Fitting a helical minibinder to a retroviral-type aspartyl protease

How does a helix hold on to a surface where greasy side chains, exposed backbone and positive charges lie side by side? It has to cover the nonpolar parts while finding partners for the polar groups it takes away from water. That was the problem posed by a site on a retroviral aspartyl protease from Eubacteriales, whose sequence here may be just one domain.

The target: MNIYYYDKLICTSIRITSNGNTKIINNVVIDTGAVESILSSIAVKDIGIKITASDKTAVTRGAGGGKMRFFYKTIDELEIGDTILKNVKMDFGNIDPSGEINGLIGLDLLKLLHAVIDIDIPFIYLKRD

The starting binder, 84 residues long: SEEEYDVAVLNDIVDMQDDLTELVKENAGLSDEELFQAFKKRVKELVKEAKEKGRDLTEGVPLTDENIREMMEGILERVKEEQQ

This is the structural model for those sequences.
């Protein structure tokens, strides 16, 4: 699985499919410090992923002391590396007001992928059982 | 901007769900139908307040009784999780 440095962060691109639309999301940070993965709500609005009054929401406190609000949606497909996950419940929120970072791949997805992260090449090897 | 609008709508929906959570907790003694009518009234008030500020909280989810009951079930589930 190809990864790259962007602004000193390790990033990847993912492909998501929702509402009959497919989009490649760039600058998604690989973040072993995140328990749950999250995508930028702004980055996915054009494929019809937007908050509604019926969506479950949550609030967390970020390292900067501010509250971060997010919502949940189930998307049809998430492609990361050579792995395609179907009917994936994802978090969405305004994670970077500057718009430079479009998401975080956290431990929930990294464990599911059986990922081994090489920070030097850089590269992620997907260990299969 | 479009980003500021989207953030404001998210904040409004979170705030509405917090308000509705407190309403459900404060009215635990009501029958299901009485709670639903109080809940429905409060949803409509908060949606109207947001609309007066230029934000549409009903985009993609019209306020039918079915949709409002689904919202109420979600809030009741949240209340149960908080009590664990």
């Amino acid at each position: 699985m190809n990864i790259y440095y962007y602004d000193k962060l390790i990033c990847t691109s993912i492909r998501i499919t929702s509402n009959g639309n497919t989009k490649i999301i760039n600058n998604v940070v690989i973040d072993t410090g995140a328990v749950e993965s999250i995508l930028s709500s702004i980055a996915v609005k054009d494929i019809g992923i937007k908050i509604t009054a019926s969506d479950k929401t949550a609030v967390t406190r970020g390292a900067g002391g501010g509250k971060m609000r997010f919502f949940y949606k189930t998307i049809d497909e998430l492609e990361i590396g050579d792995t395609i996950l179907k009917n994936v419940k994802m978090d969405f929120g305004n994670i970077d007001p500057s718009g430079e970072i479009n998401g975080l791949i956290g431990l929930d997805l990294l464990k599911l992928l059986h990922a081994v992260i090489d920070i030097d090449i850089p590269f992620i090897y997907l260990k299969r059982d | 901007s479009e980003e500021e609008y989207d953030v404001a709508v998210l904040n409004d929906i979170v705030d509405m769900q917090d308000d509705l959570t407190e309403l459900v907790k404060e009215n635990a003694g009501l029958s299901d139908e009485e709670l639903f009518q109080a809940f429905k009234k409060r949803v409509k008030e908060l949606v109207k307040e947001a609309k007066e500020k230029g934000r549409d909280l009903t985009e993609g989810v019209p306020l039918t009784d079915e949709n409002i009951r689904e919202m109420m079930e979600g809030i009741l589930e949240r209340v149960k999780e908080e009590q664990q």

Every gain, loss and tie that follows was a computational estimate, and the structures too were modelled rather than measured.

At the start, the binder's first helix made most of the contacts. Its L10, I13 and V14 covered a patch formed by the target's I51, T52, A53, T57 and R69, its acids paired with target K45 and R69, and its Q17 supplied hydrogen bonds. Each mutant was built on the best design so far, the baseline, and compared with it.

The first mutant, I13V, was predicted to leave binding about the same. One carbon shorter, valine kept the target's I51 and A53 but let go of T52, while binder L10 picked up target F70 and F71. The loss and gain may have cancelled, and the baseline stayed as it was.

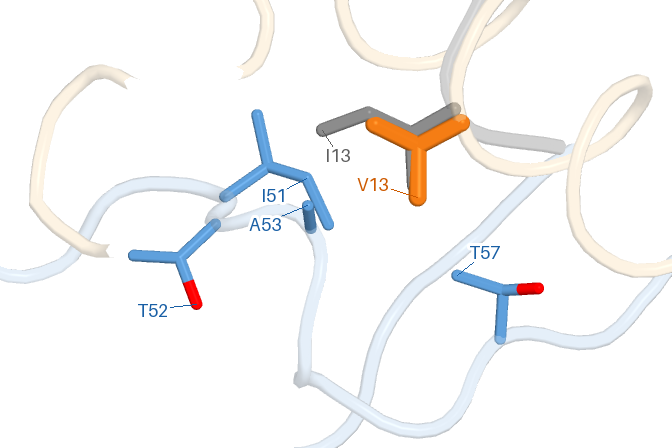
I13V near target I51, T52, A53 and T57, with the old side chain gray, the new one orange and target residues blue. The close-ups each come from a single predicted structure, whose polar contacts are dashed; only those that persist from model to model count as bonds in the text.

E2L/Q17T was expected to reduce affinity sharply, and no reliable complex emerged. Binder E2 had formed a salt bridge with target K45, which leucine cannot do. Q17 had hydrogen-bonded to target T57 and the backbone of A53 and D55, a span probably beyond threonine. Either change could have been responsible.

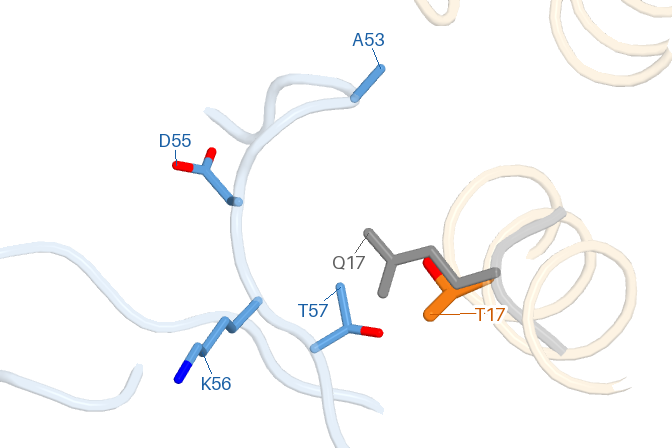
Q17T overlaid on the baseline's pose, with target A53, D55, K56 and T57.

With E3I/L10Y, predicted affinity fell steeply. On the first helix, E3 had rested against target I42, and L10 against I51 and R69. A phenol ring may have been too much for the leucine's place, but with two changes and an uncertain pose, that remained a guess.

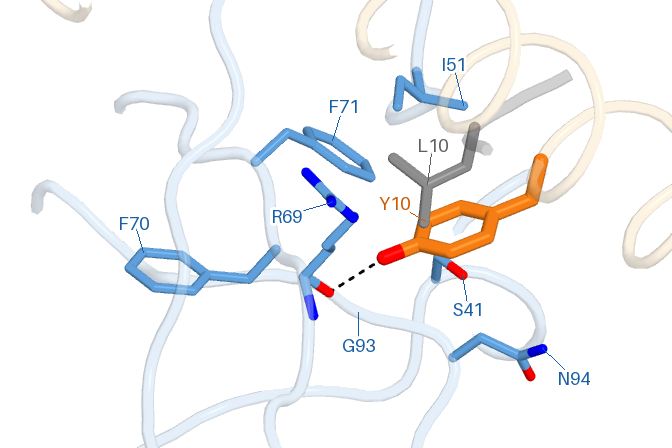
L10Y among target I51, R69, F70 and F71.

Q17M was predicted to impair binding severely, leaving no dependable pose. Methionine is about as long as glutamine but lacks the amide that had bonded to the target's A53, D55 and T57. Since this change came alone, it suggested that the position needed hydrogen bonding as well as reach.

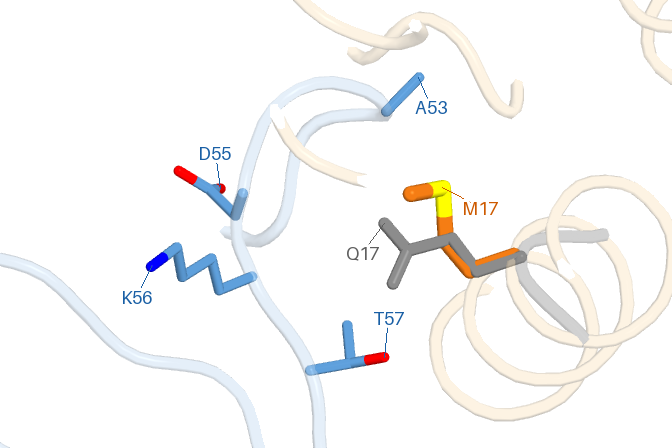
Q17M overlaid on the baseline's pose, with target A53, D55, K56 and T57.

N11W/I13L underperformed badly in silico and could not be placed with confidence. Binder N11 had lain against target R69, and I13 against the stretch from I51 to A53. Tryptophan's bulk or leucine's different branching could have disturbed that fit.

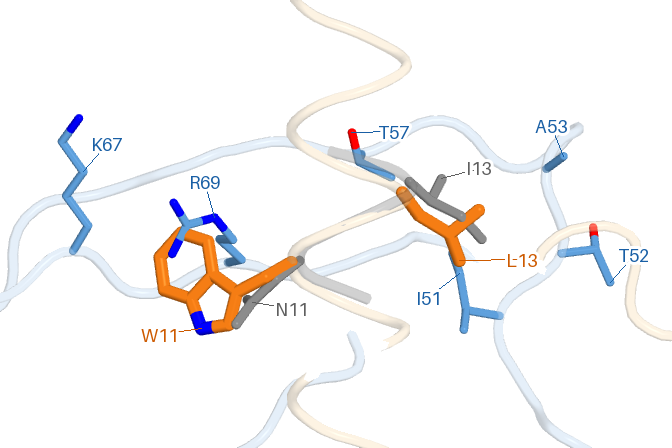
N11W/I13L overlaid on the baseline's pose, with target I51, T52, A53 and R69.

L10D/N11Q was expected to hurt a great deal, and again the pose was unresolved. Both original residues had touched target R69, so an acid might seem a natural partner. But L10 had also covered target I51, and burying a carboxylate against hydrocarbon is costly. That was a plausible cause, though the glutamine could have contributed.

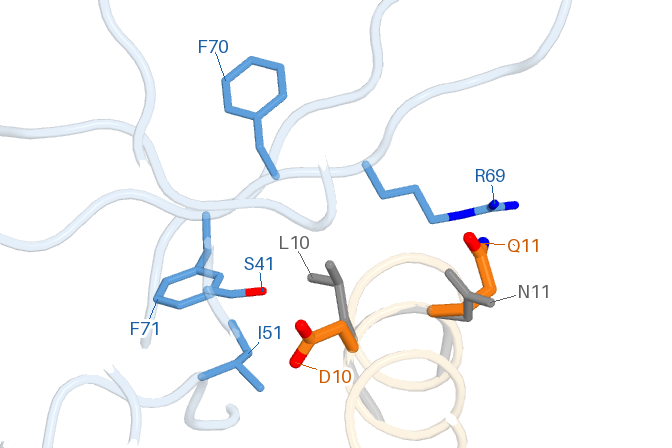
L10D/N11Q overlaid on the baseline's pose, with target I51, R69, F70 and F71.

Predicted affinity decreased greatly for V9A/E77L, which gave no trustworthy complex. Binder V9 had only grazed target I51, and E77, on the third helix, had no lasting partner on the target. The contacts did not explain so large an effect.

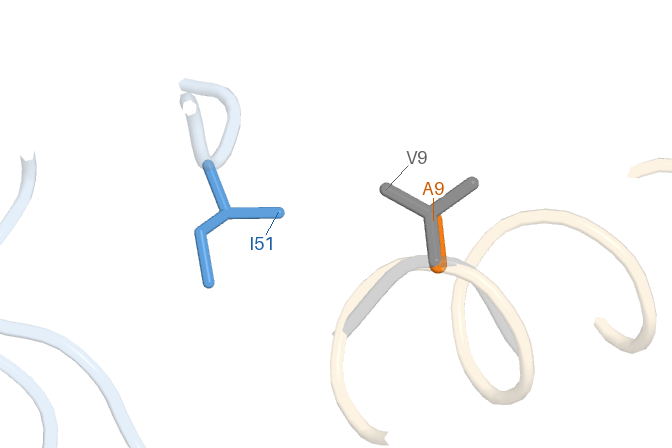
V9A beside target I51.

D15E was predicted to impair binding. The aspartate on the first helix had made a salt bridge with target R69, whereas glutamate hardly reached that residue. The charge was identical, so the extra methylene presumably put it in a less useful place.

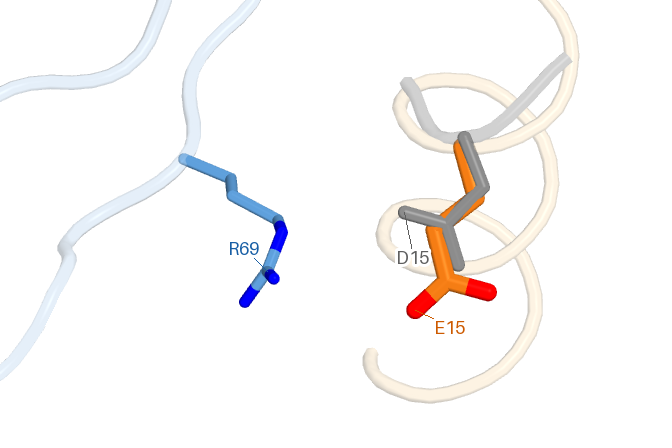
D15E beside target R69.

Reversing that charge with D15R left predicted affinity essentially unchanged. The salt bridge gave way to two positive groups close together, binder E2 gained packing against target K45, and binder M71 lost target S54. These shifts did not readily explain the tie, but the bridge to R69 appeared dispensable. The baseline kept its aspartate.

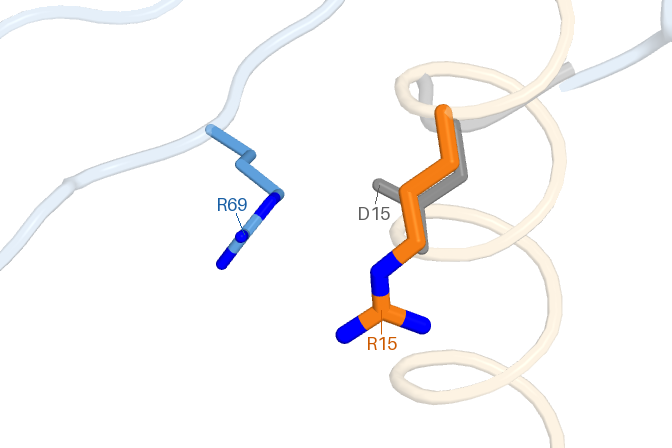
D15R beside target R69.

E73K was predicted to improve binding and became the new baseline. Neither glutamate nor lysine at this third-helix position made steady contact with the target. An effect on the binder's own helices was conceivable, but the interface offered no explanation.

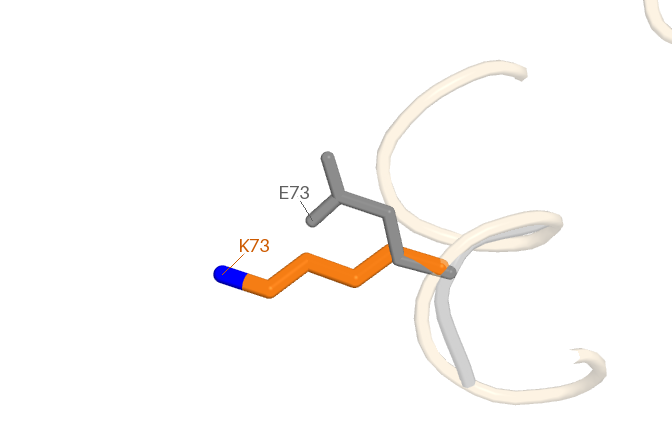
E73K, with no target residue close enough to be drawn.

E3D/K53Q outperformed that baseline in silico and was carried forward. The shorter acid at position 3 still lay against target I42 and now formed a salt bridge with K45, as binder E2 lost its own. Binder L10 also gained target F71. Position 53, on the binder's second helix, stayed clear of the target. The rearranged charge pair may have helped, though neither change was tested alone.

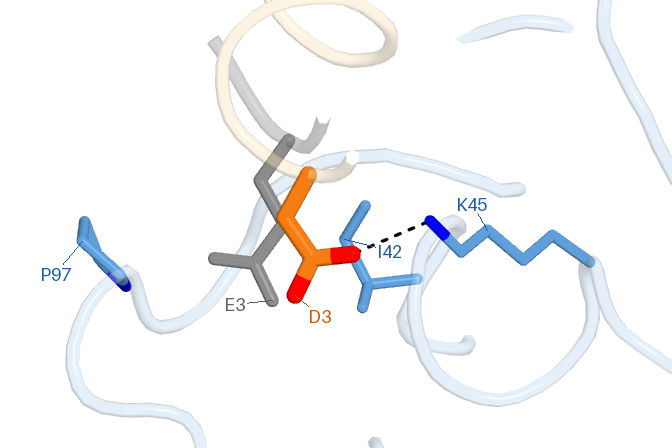
E3D with target I42, K45 and P97.

E2D/D15Y was expected to reduce affinity. Either acid at binder position 2 only brushed target K45. Tyrosine at 15 gave up the salt bridge to target R69 without finding another partner, and binder L10 slipped off target F71. Since arginine had been tolerated at 15, the missing bridge was unlikely to be the whole story.

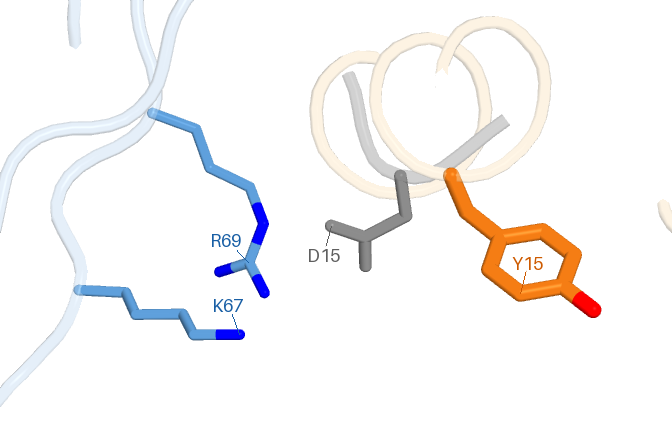
D15Y with target K67 and R69.

L10F was predicted to impair binding heavily. The ring kept leucine's target partners, I51, R69 and F71, and added F70, G93 and N94. Meanwhile, binder V7 lost target N94, and V61, in a binder loop, lost target T52. The larger group may have wedged the binder out of position, which would fit the earlier tyrosine mutant too. Touching more of the target did not mean fitting it better.

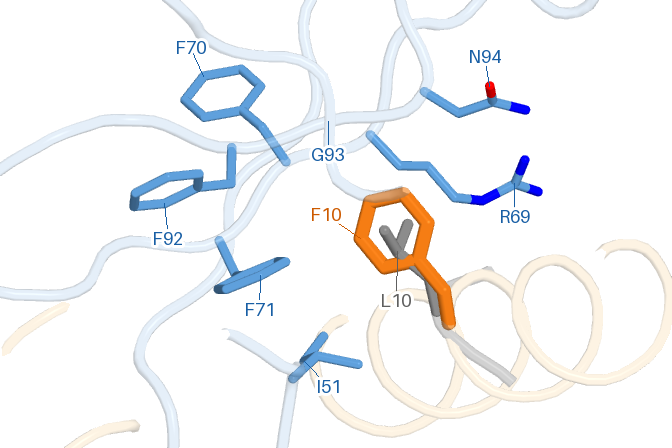
L10F among target I51, R69, F70, F71, G93 and N94.

D6S/R78P underperformed in silico. Serine traded the first helix's D6 salt bridge with target K45 for glancing contact with I42 and K45. Proline removed the binder's faint touch on target T57 and placed a helix breaker in the third helix. Either was a credible cause.

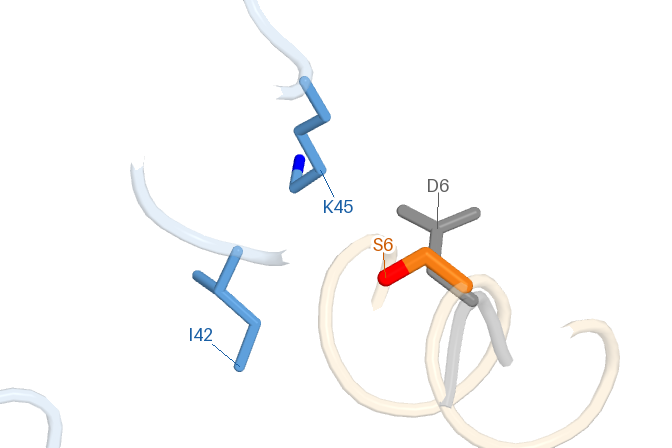
D6S with target I42 and K45.

For I13L/E81R, predicted affinity dropped dramatically, with no convincing pose. Binder I13 had sat on target I51, T52 and A53, while E81, near the binder's end, had barely met target K56. Both mutants carrying leucine at 13 had now fared badly, whereas valine was tolerated. That hinted at a preference for branching at the beta carbon, although leucine never came alone.

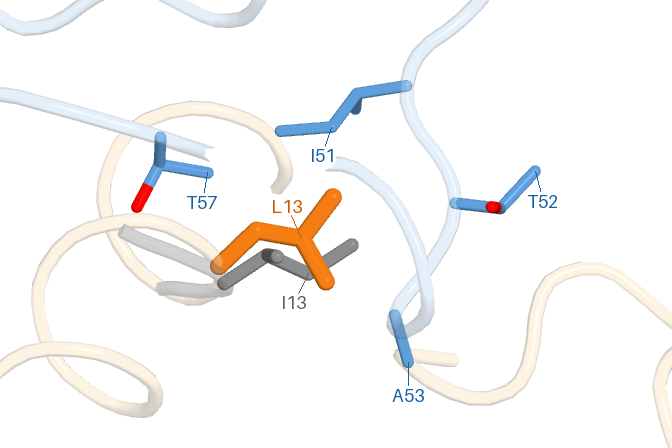
I13L overlaid on the baseline's pose, with target I51, T52, A53 and T57.

V14A was expected to hurt substantially. Alanine still touched target T57 and R69, but binder N11 lost R69. New salt bridges, from binder E2 to target K45 and binder D18 to target R69, did not compensate. Valine's two methyl groups probably filled space that alanine left empty.

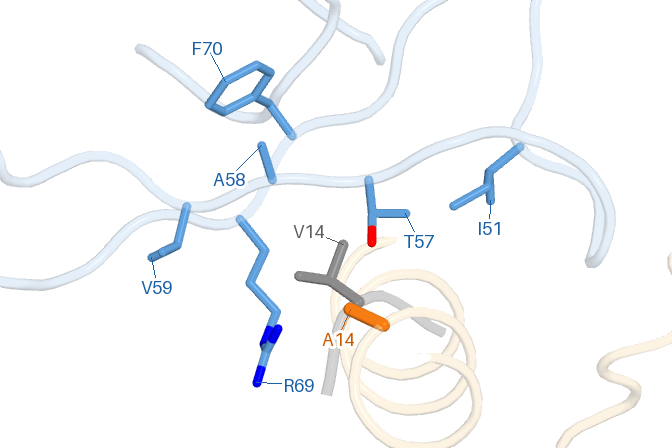
V14A among target I51, T57, V59 and R69.

D56N/G74N was expected to enhance affinity, and it became the baseline. Position 56, in a binder loop, had no steady target contact before or after. On the third helix, glycine 74 had also lacked one, but asparagine hydrogen-bonded to the backbone of target S54 and lay against target K56. That new foothold was the likelier source of the gain, though it was not isolated.

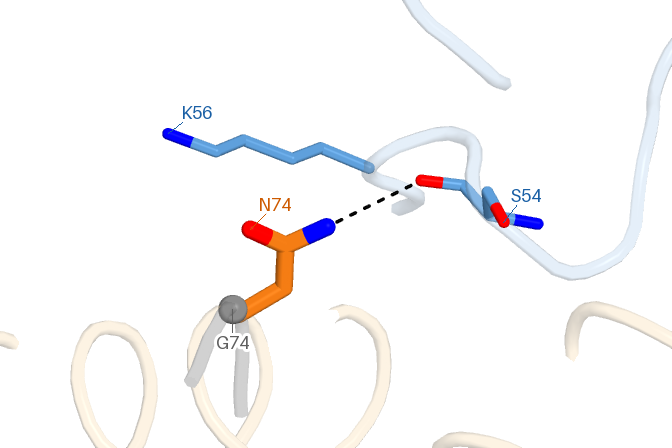
G74N with target S54 and K56.

This was the best design overall. It carried E3D/K53Q/D56N/E73K/G74N, had a confidently modelled interface, and was predicted to bind far better than the start.

Its sequence: SEDEYDVAVLNDIVDMQDDLTELVKENAGLSDEELFQAFKKRVKELVKEAKEQGRNLTEGVPLTDENIREMMKNILERVKEEQQ

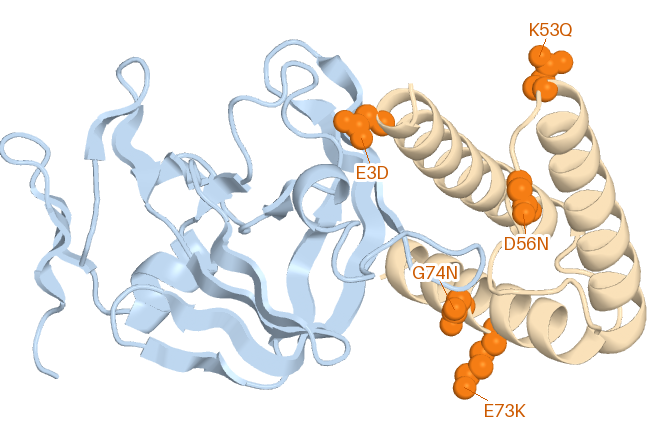
The final complex, with the target pale blue, the binder pale orange and the side chains that differ from the start as orange spheres.

So what did this target want? The predictions favored a snug nonpolar centre on the binder's first helix: leucine at 10 against target I51, R69 and F71, isoleucine or valine at 13 against I51 and A53, and valine at 14 against T57 and R69. Beside it, they favored glutamine at 17, whose amide could bond to target T57 and the exposed backbone nearby.

Around that centre, the best model had aspartates at binder positions 3 and 6 facing target K45, another at 15 facing K67 and R69, and asparagine at 74 reaching the S54 backbone. Lysine at 73 was favored for reasons the contacts did not reveal.

The predictions argued against an aromatic ring at 10, shrinking 14 to alanine, removing the amide at 17, lengthening the acid at 15 and, less certainly, leucine at 13. On the whole, they favored preserving the fit of the centre and adding polar contacts at its rim.